# Editing a minibinder against a Nocardiaceae DUF1877 family protein

The target was a DUF1877 family protein from Nocardiaceae.

Target sequence: MSAITDYFAAPSDAAAATALDDGPIDPVQAKRVDPIVSLSRLESVLTGKAYDEITAGPRRGSLVAVNDDGDAYVLTVADELRDALAGLDAEGVMAAARAWAIDETIEPSEDSVPFLTELAELATGALHRGDRIYCHMVI

Starting binder: SSYLRREVRAYAILILELWERLGGEEDNPDMELVREILGIIEEEEGREPTEETEEENREYLKKLMKIYFKVQKEMERR

Predicted starting complex, target first:
Amino acid sequence: MSAITDYFAAPSDAAAATALDDGPIDPVQAKRVDPIVSLSRLESVLTGKAYDEITAGPRRGSLVAVNDDGDAYVLTVADELRDALAGLDAEGVMAAARAWAIDETIEPSEDSVPFLTELAELATGALHRGDRIYCHMVI
Amino acid sequence: SSYLRREVRAYAILILELWERLGGEEDNPDMELVREILGIIEEEEGREPTEETEEENREYLKKLMKIYFKVQKEMERR
């Protein structure tokens, strides 16, 4: 069983940190979608920026909070990815899903379209509220 | 079935790349551990996962995450 990841919106790092104790509010749940590597590949697909440039930038999985055992985290998601996701319409989601699946080498039994649809909706809501996106990750 | 192994490998490679971009010293003990883990994962390639190797890889991922956050914090400082 790989890490469990839940993506959610919050107005600040401090607000997001409370997810460590209380769980994230209204998360988009993910299977096999890592907030650092997988999301940087997604950002690359959506923006055309090189993966190596993206992973070297700020807020691509920066630590907001960690529990005492070191197996649960709250991590940042880049605002650039939120913005790119919020700009997607249904056709854009389909195109991104196809490109991301090839680049990510996602197993044939996995379908990224439902996840990307929910993530784009999360990003749109976050952008409109002035929220940022975060990941609650349990290893 | 091998998703965890791929995840460990991807993090190890990313950490080493970021450390190099930072201009970090080759003999850093954290990077030596990352390279050791990467070597172990690469030797596992092609083998079926077992409960034992999955648990080992989960522990490796935790160690890599701790190192990753140190590297990222250092990058943000600069």

All structures and binding outcomes here were computed, and none was tested experimentally.

## L4V/L14Y

L4V/L14Y, in the binder's first helix, was predicted to weaken binding greatly relative to the starting design, which remained the reference. V4, like the leucine, only grazed the target. L14 had rested on target T55, and Y14 also reached I36 and V37, but binder L18 left target A56 and binder R21 changed hydrogen-bond partners. The tyrosine hydroxyl may have suited this largely nonpolar patch poorly, though neither edit was tested alone.

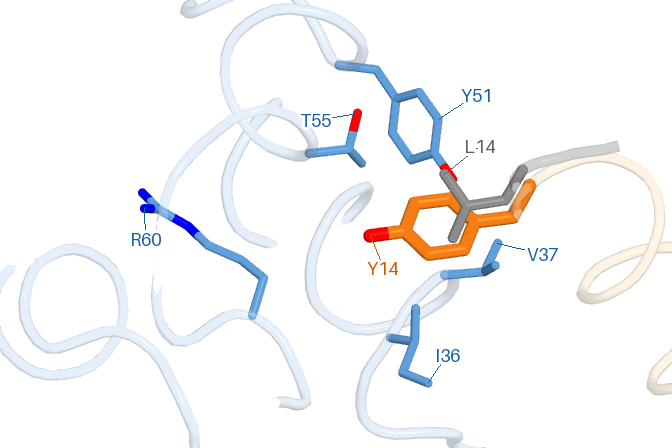
L14Y, with the old side chain gray, the new one orange, and target I36, V37, Y51, T55 and R60 blue. Dashes in these pictures mark polar contacts in a single prediction; some don't hold up in repeat predictions, and the text doesn't count them.

## E17D/Y68P

The calculation strongly disfavored E17D/Y68P and found no reliable pose. Y68, in the binder's third helix, had packed against target I36 and hydrogen-bonded to the R60 backbone. Proline lacks that ring and hydroxyl and disrupts helices, making it a likelier cause than the shortened acid in helix 1.

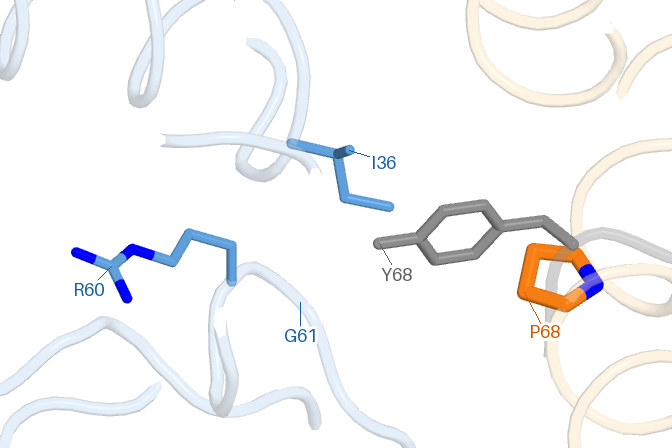
Y68P laid onto the reference pose, beside target I36, R60 and G61.

## Y3W/K62L

Y3W/K62L left predicted binding about the same. Near the binder's N-terminus, Y3 had touched target S2 and R32, whereas W3 lay against R41 and Y51. In helix 3, L62 retained target I139 and added M137. These contacts belonged to a different pose, which offered no advantage.

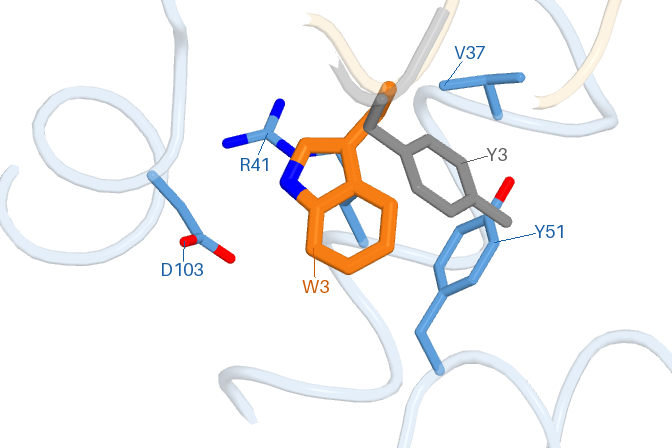
Y3W, with the old binder laid onto the new pose near target V37, R41, Y51 and D103.

## S1D/E17L

S1D/E17L was predicted to diminish binding. Binder position 1 made no stable contact before or after. L17 removed a negative charge near target D52 and only brushed that residue. Relieving repulsion would ordinarily help, so the contacts did not explain the result.

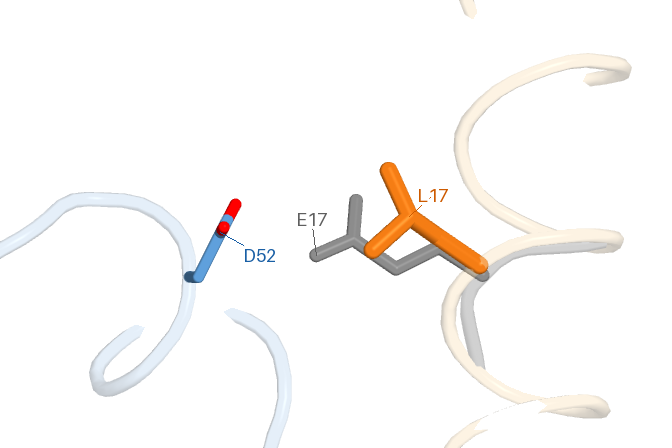
E17L beside target D52.

## E17R/K62W

The calculation was indifferent to E17R/K62W. R17 turned the like-charge pairing with target D52 into a salt bridge, and W62 packed against target Y73 as well as I139. However, binder Q72 lost its hydrogen bond to the target R60 backbone and its packing on S62, perhaps offsetting those gains.

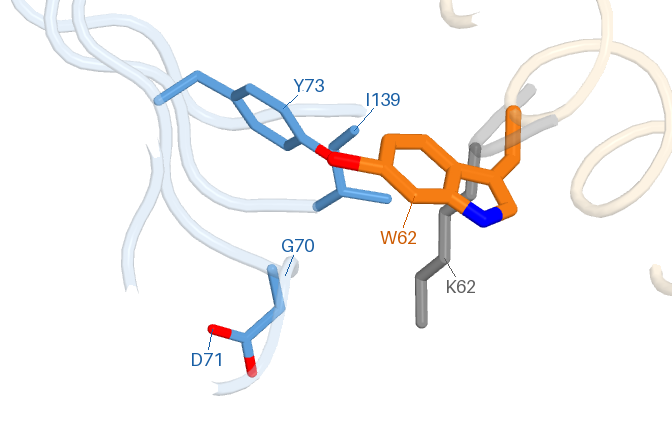
K62W among target G70, D71, Y73 and I139.

## E17D/E76D

With E17D/E76D, predicted binding hardly moved. D17 still placed an acid near target D52. Late in helix 3, the shorter D76 gave up the glutamate's hydrogen bond to target S62, suggesting that this bond mattered little.

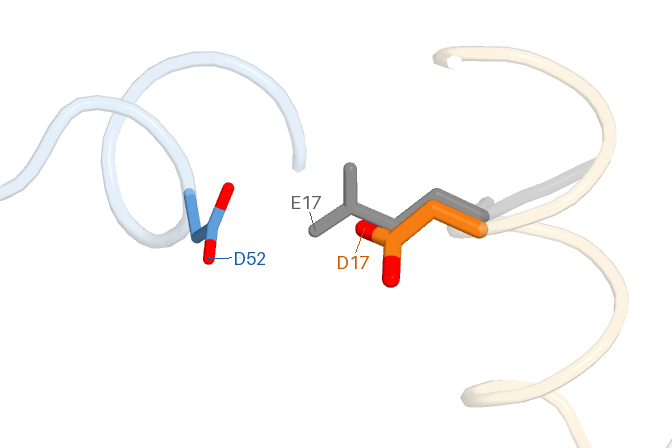
E17D beside target D52.

## Y3L/L18F

Y3L/L18F, both in helix 1, was predicted to weaken binding. L3 still touched target S2 and R32 but could not supply the tyrosine's hydrogen bond to the R32 backbone. Position 18 moved from target A56 to T55, while binder A10 and Y11 both came off target V37. The pair may have unseated the helix from that hydrophobic spot.

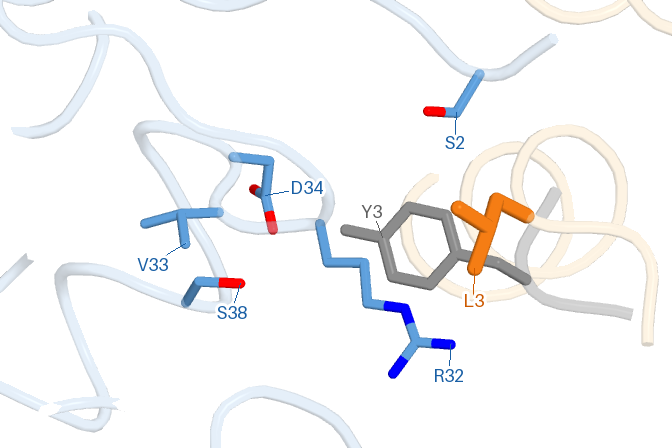
Y3L near target S2, R32, V33, D34 and S38.

## Y3R/L14F

Y3R/L14F was neither favored nor disfavored by the calculation. R3 gained a salt bridge to target E107, but lost the backbone hydrogen bond to target R32 and sat near its positive charge. F14 spread from target T55 onto I36, V37 and Y51, while binder A10 and L18 lost their packing. Gains and losses apparently balanced.

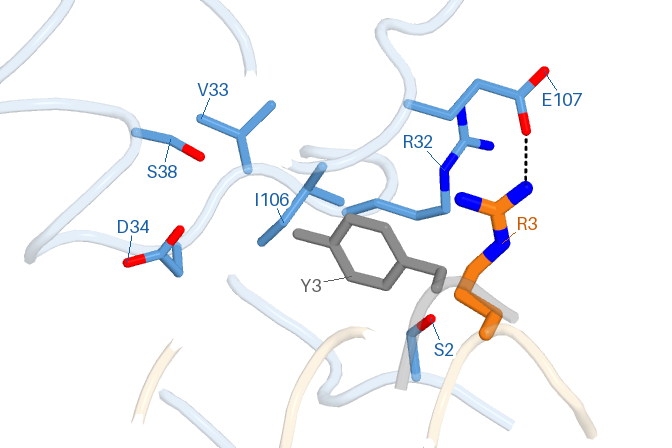
Y3R near target S2, R32, D34, I106 and E107.

## E7F/R21K

E7F/R21K made no appreciable difference to predicted binding. In helix 1, F7 replaced an acid close to target D34 with a ring touching A3, R32, D34 and I106. K21 preserved the arginine's hydrogen bond to the target D52 backbone but lost contact with A56, which may have masked a benefit at position 7.

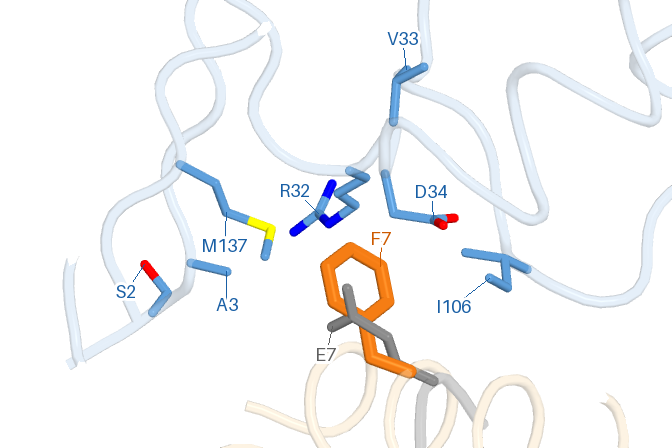
E7F among target A3, R32, D34 and I106.

## A10E/F69Q

A10E/F69Q was predicted to strengthen binding and replaced the starting design as the reference. In helix 1, E10 kept the alanine's contact with target V37 and added a salt bridge to R41 and a hydrogen bond to the E104 backbone, despite the nearby target acids. Binder R6 and R9 paired with those acids, D103 and E104.

In helix 3, F69 had lain on target L63, Y73 and L75. Q69 instead hydrogen-bonded to the backbone of target G61 and L63, although binder Q72 lost its bond to the same loop. An amide can both donate and accept hydrogen bonds, which plausibly suited this exposed backbone. Either edit could have supplied the gain.

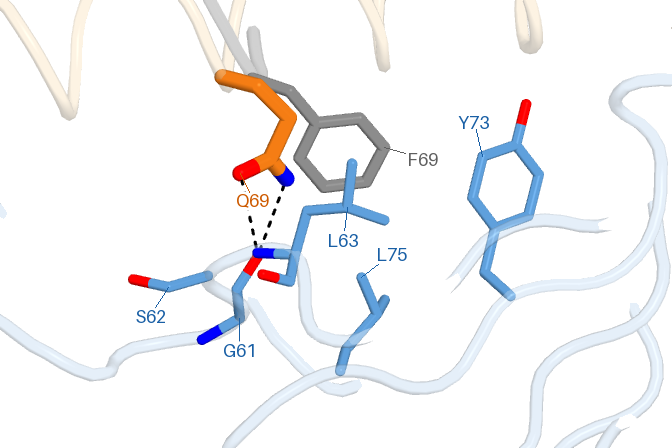
F69Q beside target G61, S62, L63, Y73 and L75.

## L18Y/E76Q

Against the new reference, L18Y/E76Q was predicted to diminish binding sharply. L18 had covered target T55 and A56, whereas Y18 held only A56. Q76 lost merely a glancing contact with target S62. An aromatic ring may have fitted badly at position 18, as Y3L/L18F also suggested, but these small changes hardly explained so large a drop.

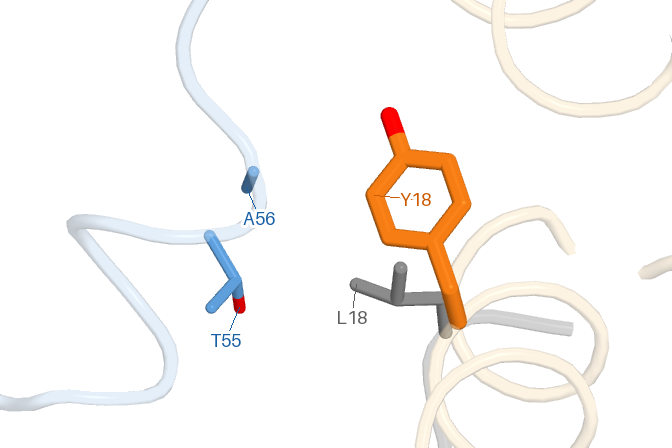
L18Y beside target T55 and A56.

## E7M/Q72R

E7M/Q72R was predicted to boost binding, and both edits joined A10E/F69Q in the reference. E7 had only skimmed target S2 and A3, while the uncharged M7 packed against A3 and D34. Binder Y3 also gained a hydrogen bond to the target D34 backbone.

In helix 3, Q72 had hovered loosely over the target loop. R72 hydrogen-bonded to the backbone of target T55 and G57 and lay along R60 and S62, as suits a long side chain with several donors. Both helices seemed better seated, although binder R9 lost its salt bridge, and the credit could not be divided.

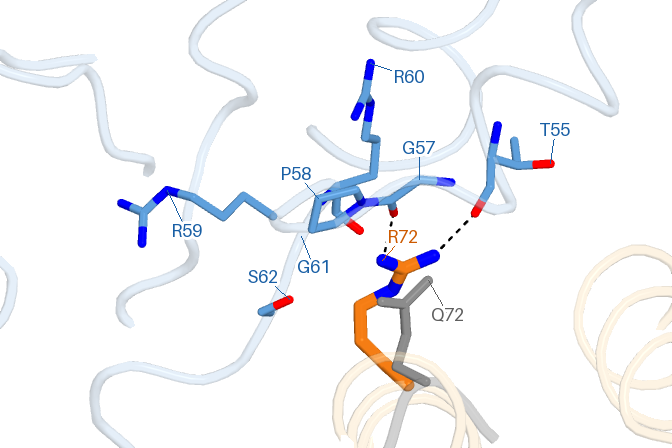
Q72R along target T55, G57, R60 and S62.

## L4M/L18P

The calculation disfavored L4M/L18P. M4 reached target S2 where leucine had made no stable contact, but P18 lost the light touch on target T55 and A56. Binder Y3 and R21 each lost a hydrogen bond to the target backbone, and M7 left target A3. Such scattered losses were consistent with proline distorting helix 1.

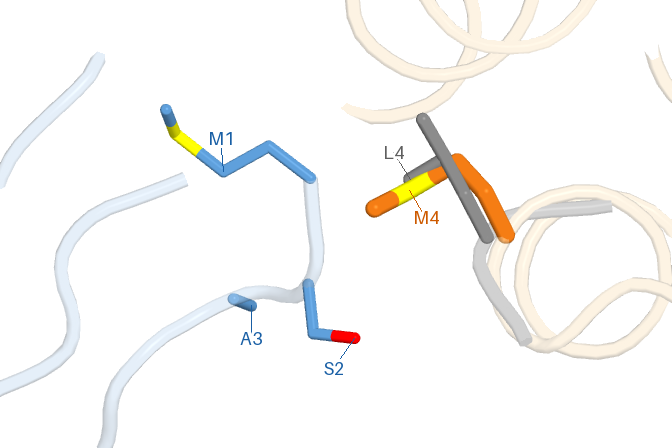
L4M near target M1, S2 and A3.

## E10G/L61V

Predicted binding held steady with E10G/L61V, and the reference stood. G10 lost the salt bridge to target R41 and most contact with V37. In helix 3, V61 touched target I139 as leucine had, while binder M65 left target M137. The salt bridge thus looked dispensable, pointing indirectly to Q69 for the earlier gain.

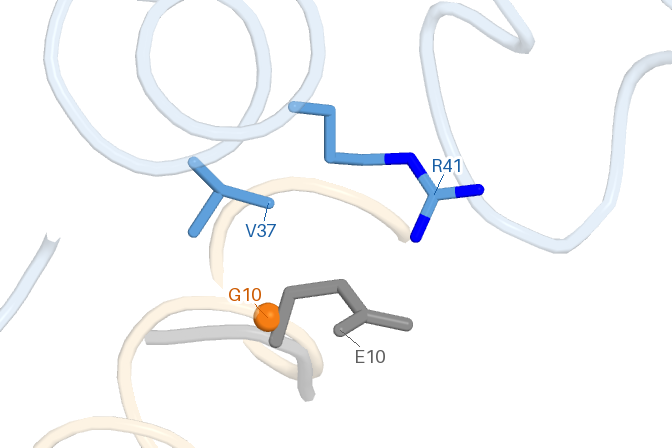
E10G beside target V37 and R41.

## R58V/Y68L

R58V/Y68L, both in helix 3, was predicted to weaken binding. R58 had packed against target I139 and hydrogen-bonded to its backbone, and Y68 had linked target I36 with the R60 backbone. The shorter, nonpolar replacements made neither hydrogen bond and scarcely reached the surface. Binder R72 also lost part of its hold, suggesting that the helix had loosened.

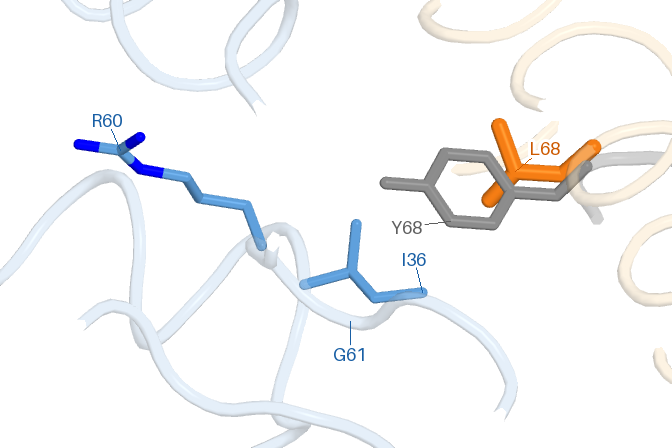
Y68L beside target I36, R60 and G61.

## E10D/R72K

E10D/R72K came out level with the reference in the calculation. D10 stayed on target V37 without bridging to R41. K72 lost the arginine's packing but kept both hydrogen bonds to the target T55 and G57 backbone, so lysine appeared an adequate substitute.

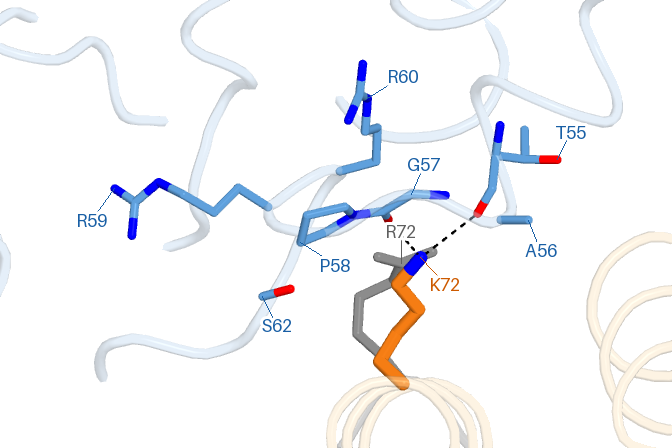
R72K along target T55, G57, R60 and S62.

## R21W/R72L

R21W/R72L was predicted to leave binding essentially unchanged. W21 traded the hydrogen bond to the target D52 backbone for packing on A56. L72 kept only a contact with target S62. Either new packing compensated, or the R72 hydrogen bonds mattered less than their appearance suggested.

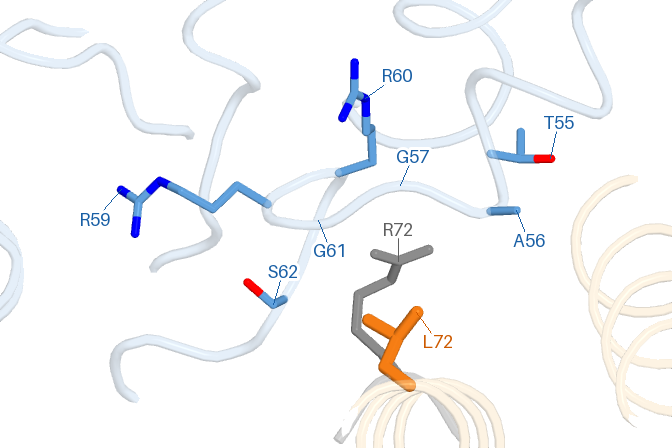
R72L near target T55, G57, R60 and S62.

## R6K/E17I

R6K/E17I, in helix 1, had little effect on predicted binding. K6, like the arginine, only skirted the target loop around T105. I17 removed the like charge beside target D52, but binder R21 lost its hydrogen bond to that residue, possibly cancelling any benefit.

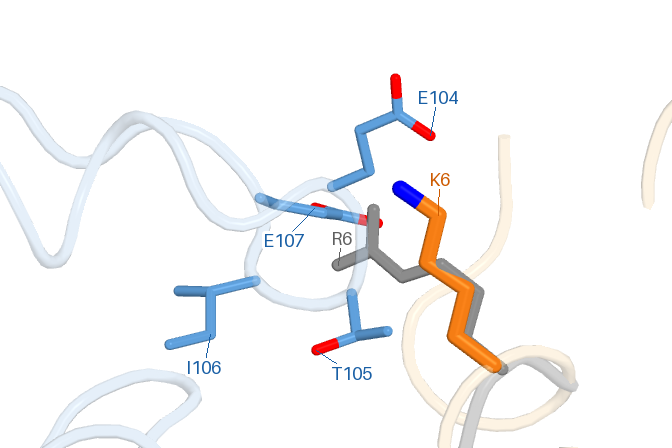
R6K near target E104, T105, I106 and E107.

## The best design: E7M/A10E/F69Q/Q72R

The last reference, E7M/A10E/F69Q/Q72R, was the best design, strongly favored by the calculation over the start and with a confidently predicted interface.

Final binder: SSYLRRMVREYAILILELWERLGGEEDNPDMELVREILGIIEEEEGREPTEETEEENREYLKKLMKIYQKVRKEMERR

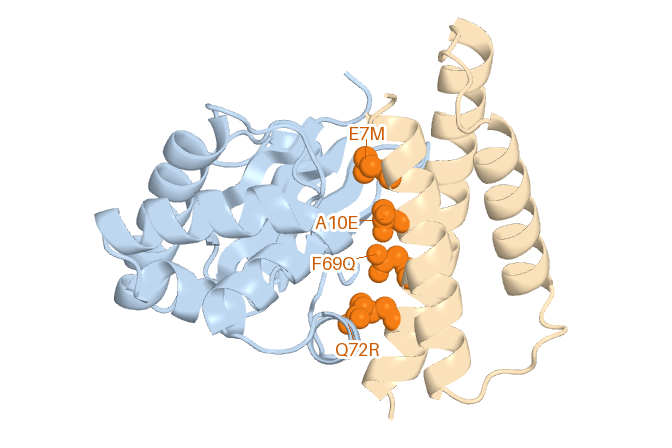
The final complex, with the target pale blue, the binder pale orange and the E7M/A10E/F69Q/Q72R side chains as orange spheres.

## What the target wanted

The predictions favored two helices combining hydrophobic packing with hydrogen bonds to the target's backbone. On binder helix 3, this meant nonpolar L61 on target I139 and M65 on target I36, Y73, L75 and M137. Around them sat long hydrogen-bonding side chains: R58 at target I139, and Y68, Q69 and R72 along the target's T55–L63 stretch. Position 72 also tolerated lysine or leucine.

On helix 1, the favored arrangement had tyrosine at 3 bonding to the target R32 and D34 backbone, methionine at 7 beside target D34, tyrosine at 11 across target D34, I36 and V37, and leucines at 14 and 18 near target T55. Y11 and M65 were never edited, so their roles rested on contacts alone.

Salt bridges from binder positions 10 and 17 brought no clear predicted benefit. Although edits always came in pairs, the calculations argued against helical prolines, aromatic rings at 18, tyrosine at 14, and short nonpolar replacements for R58 and Y68 together.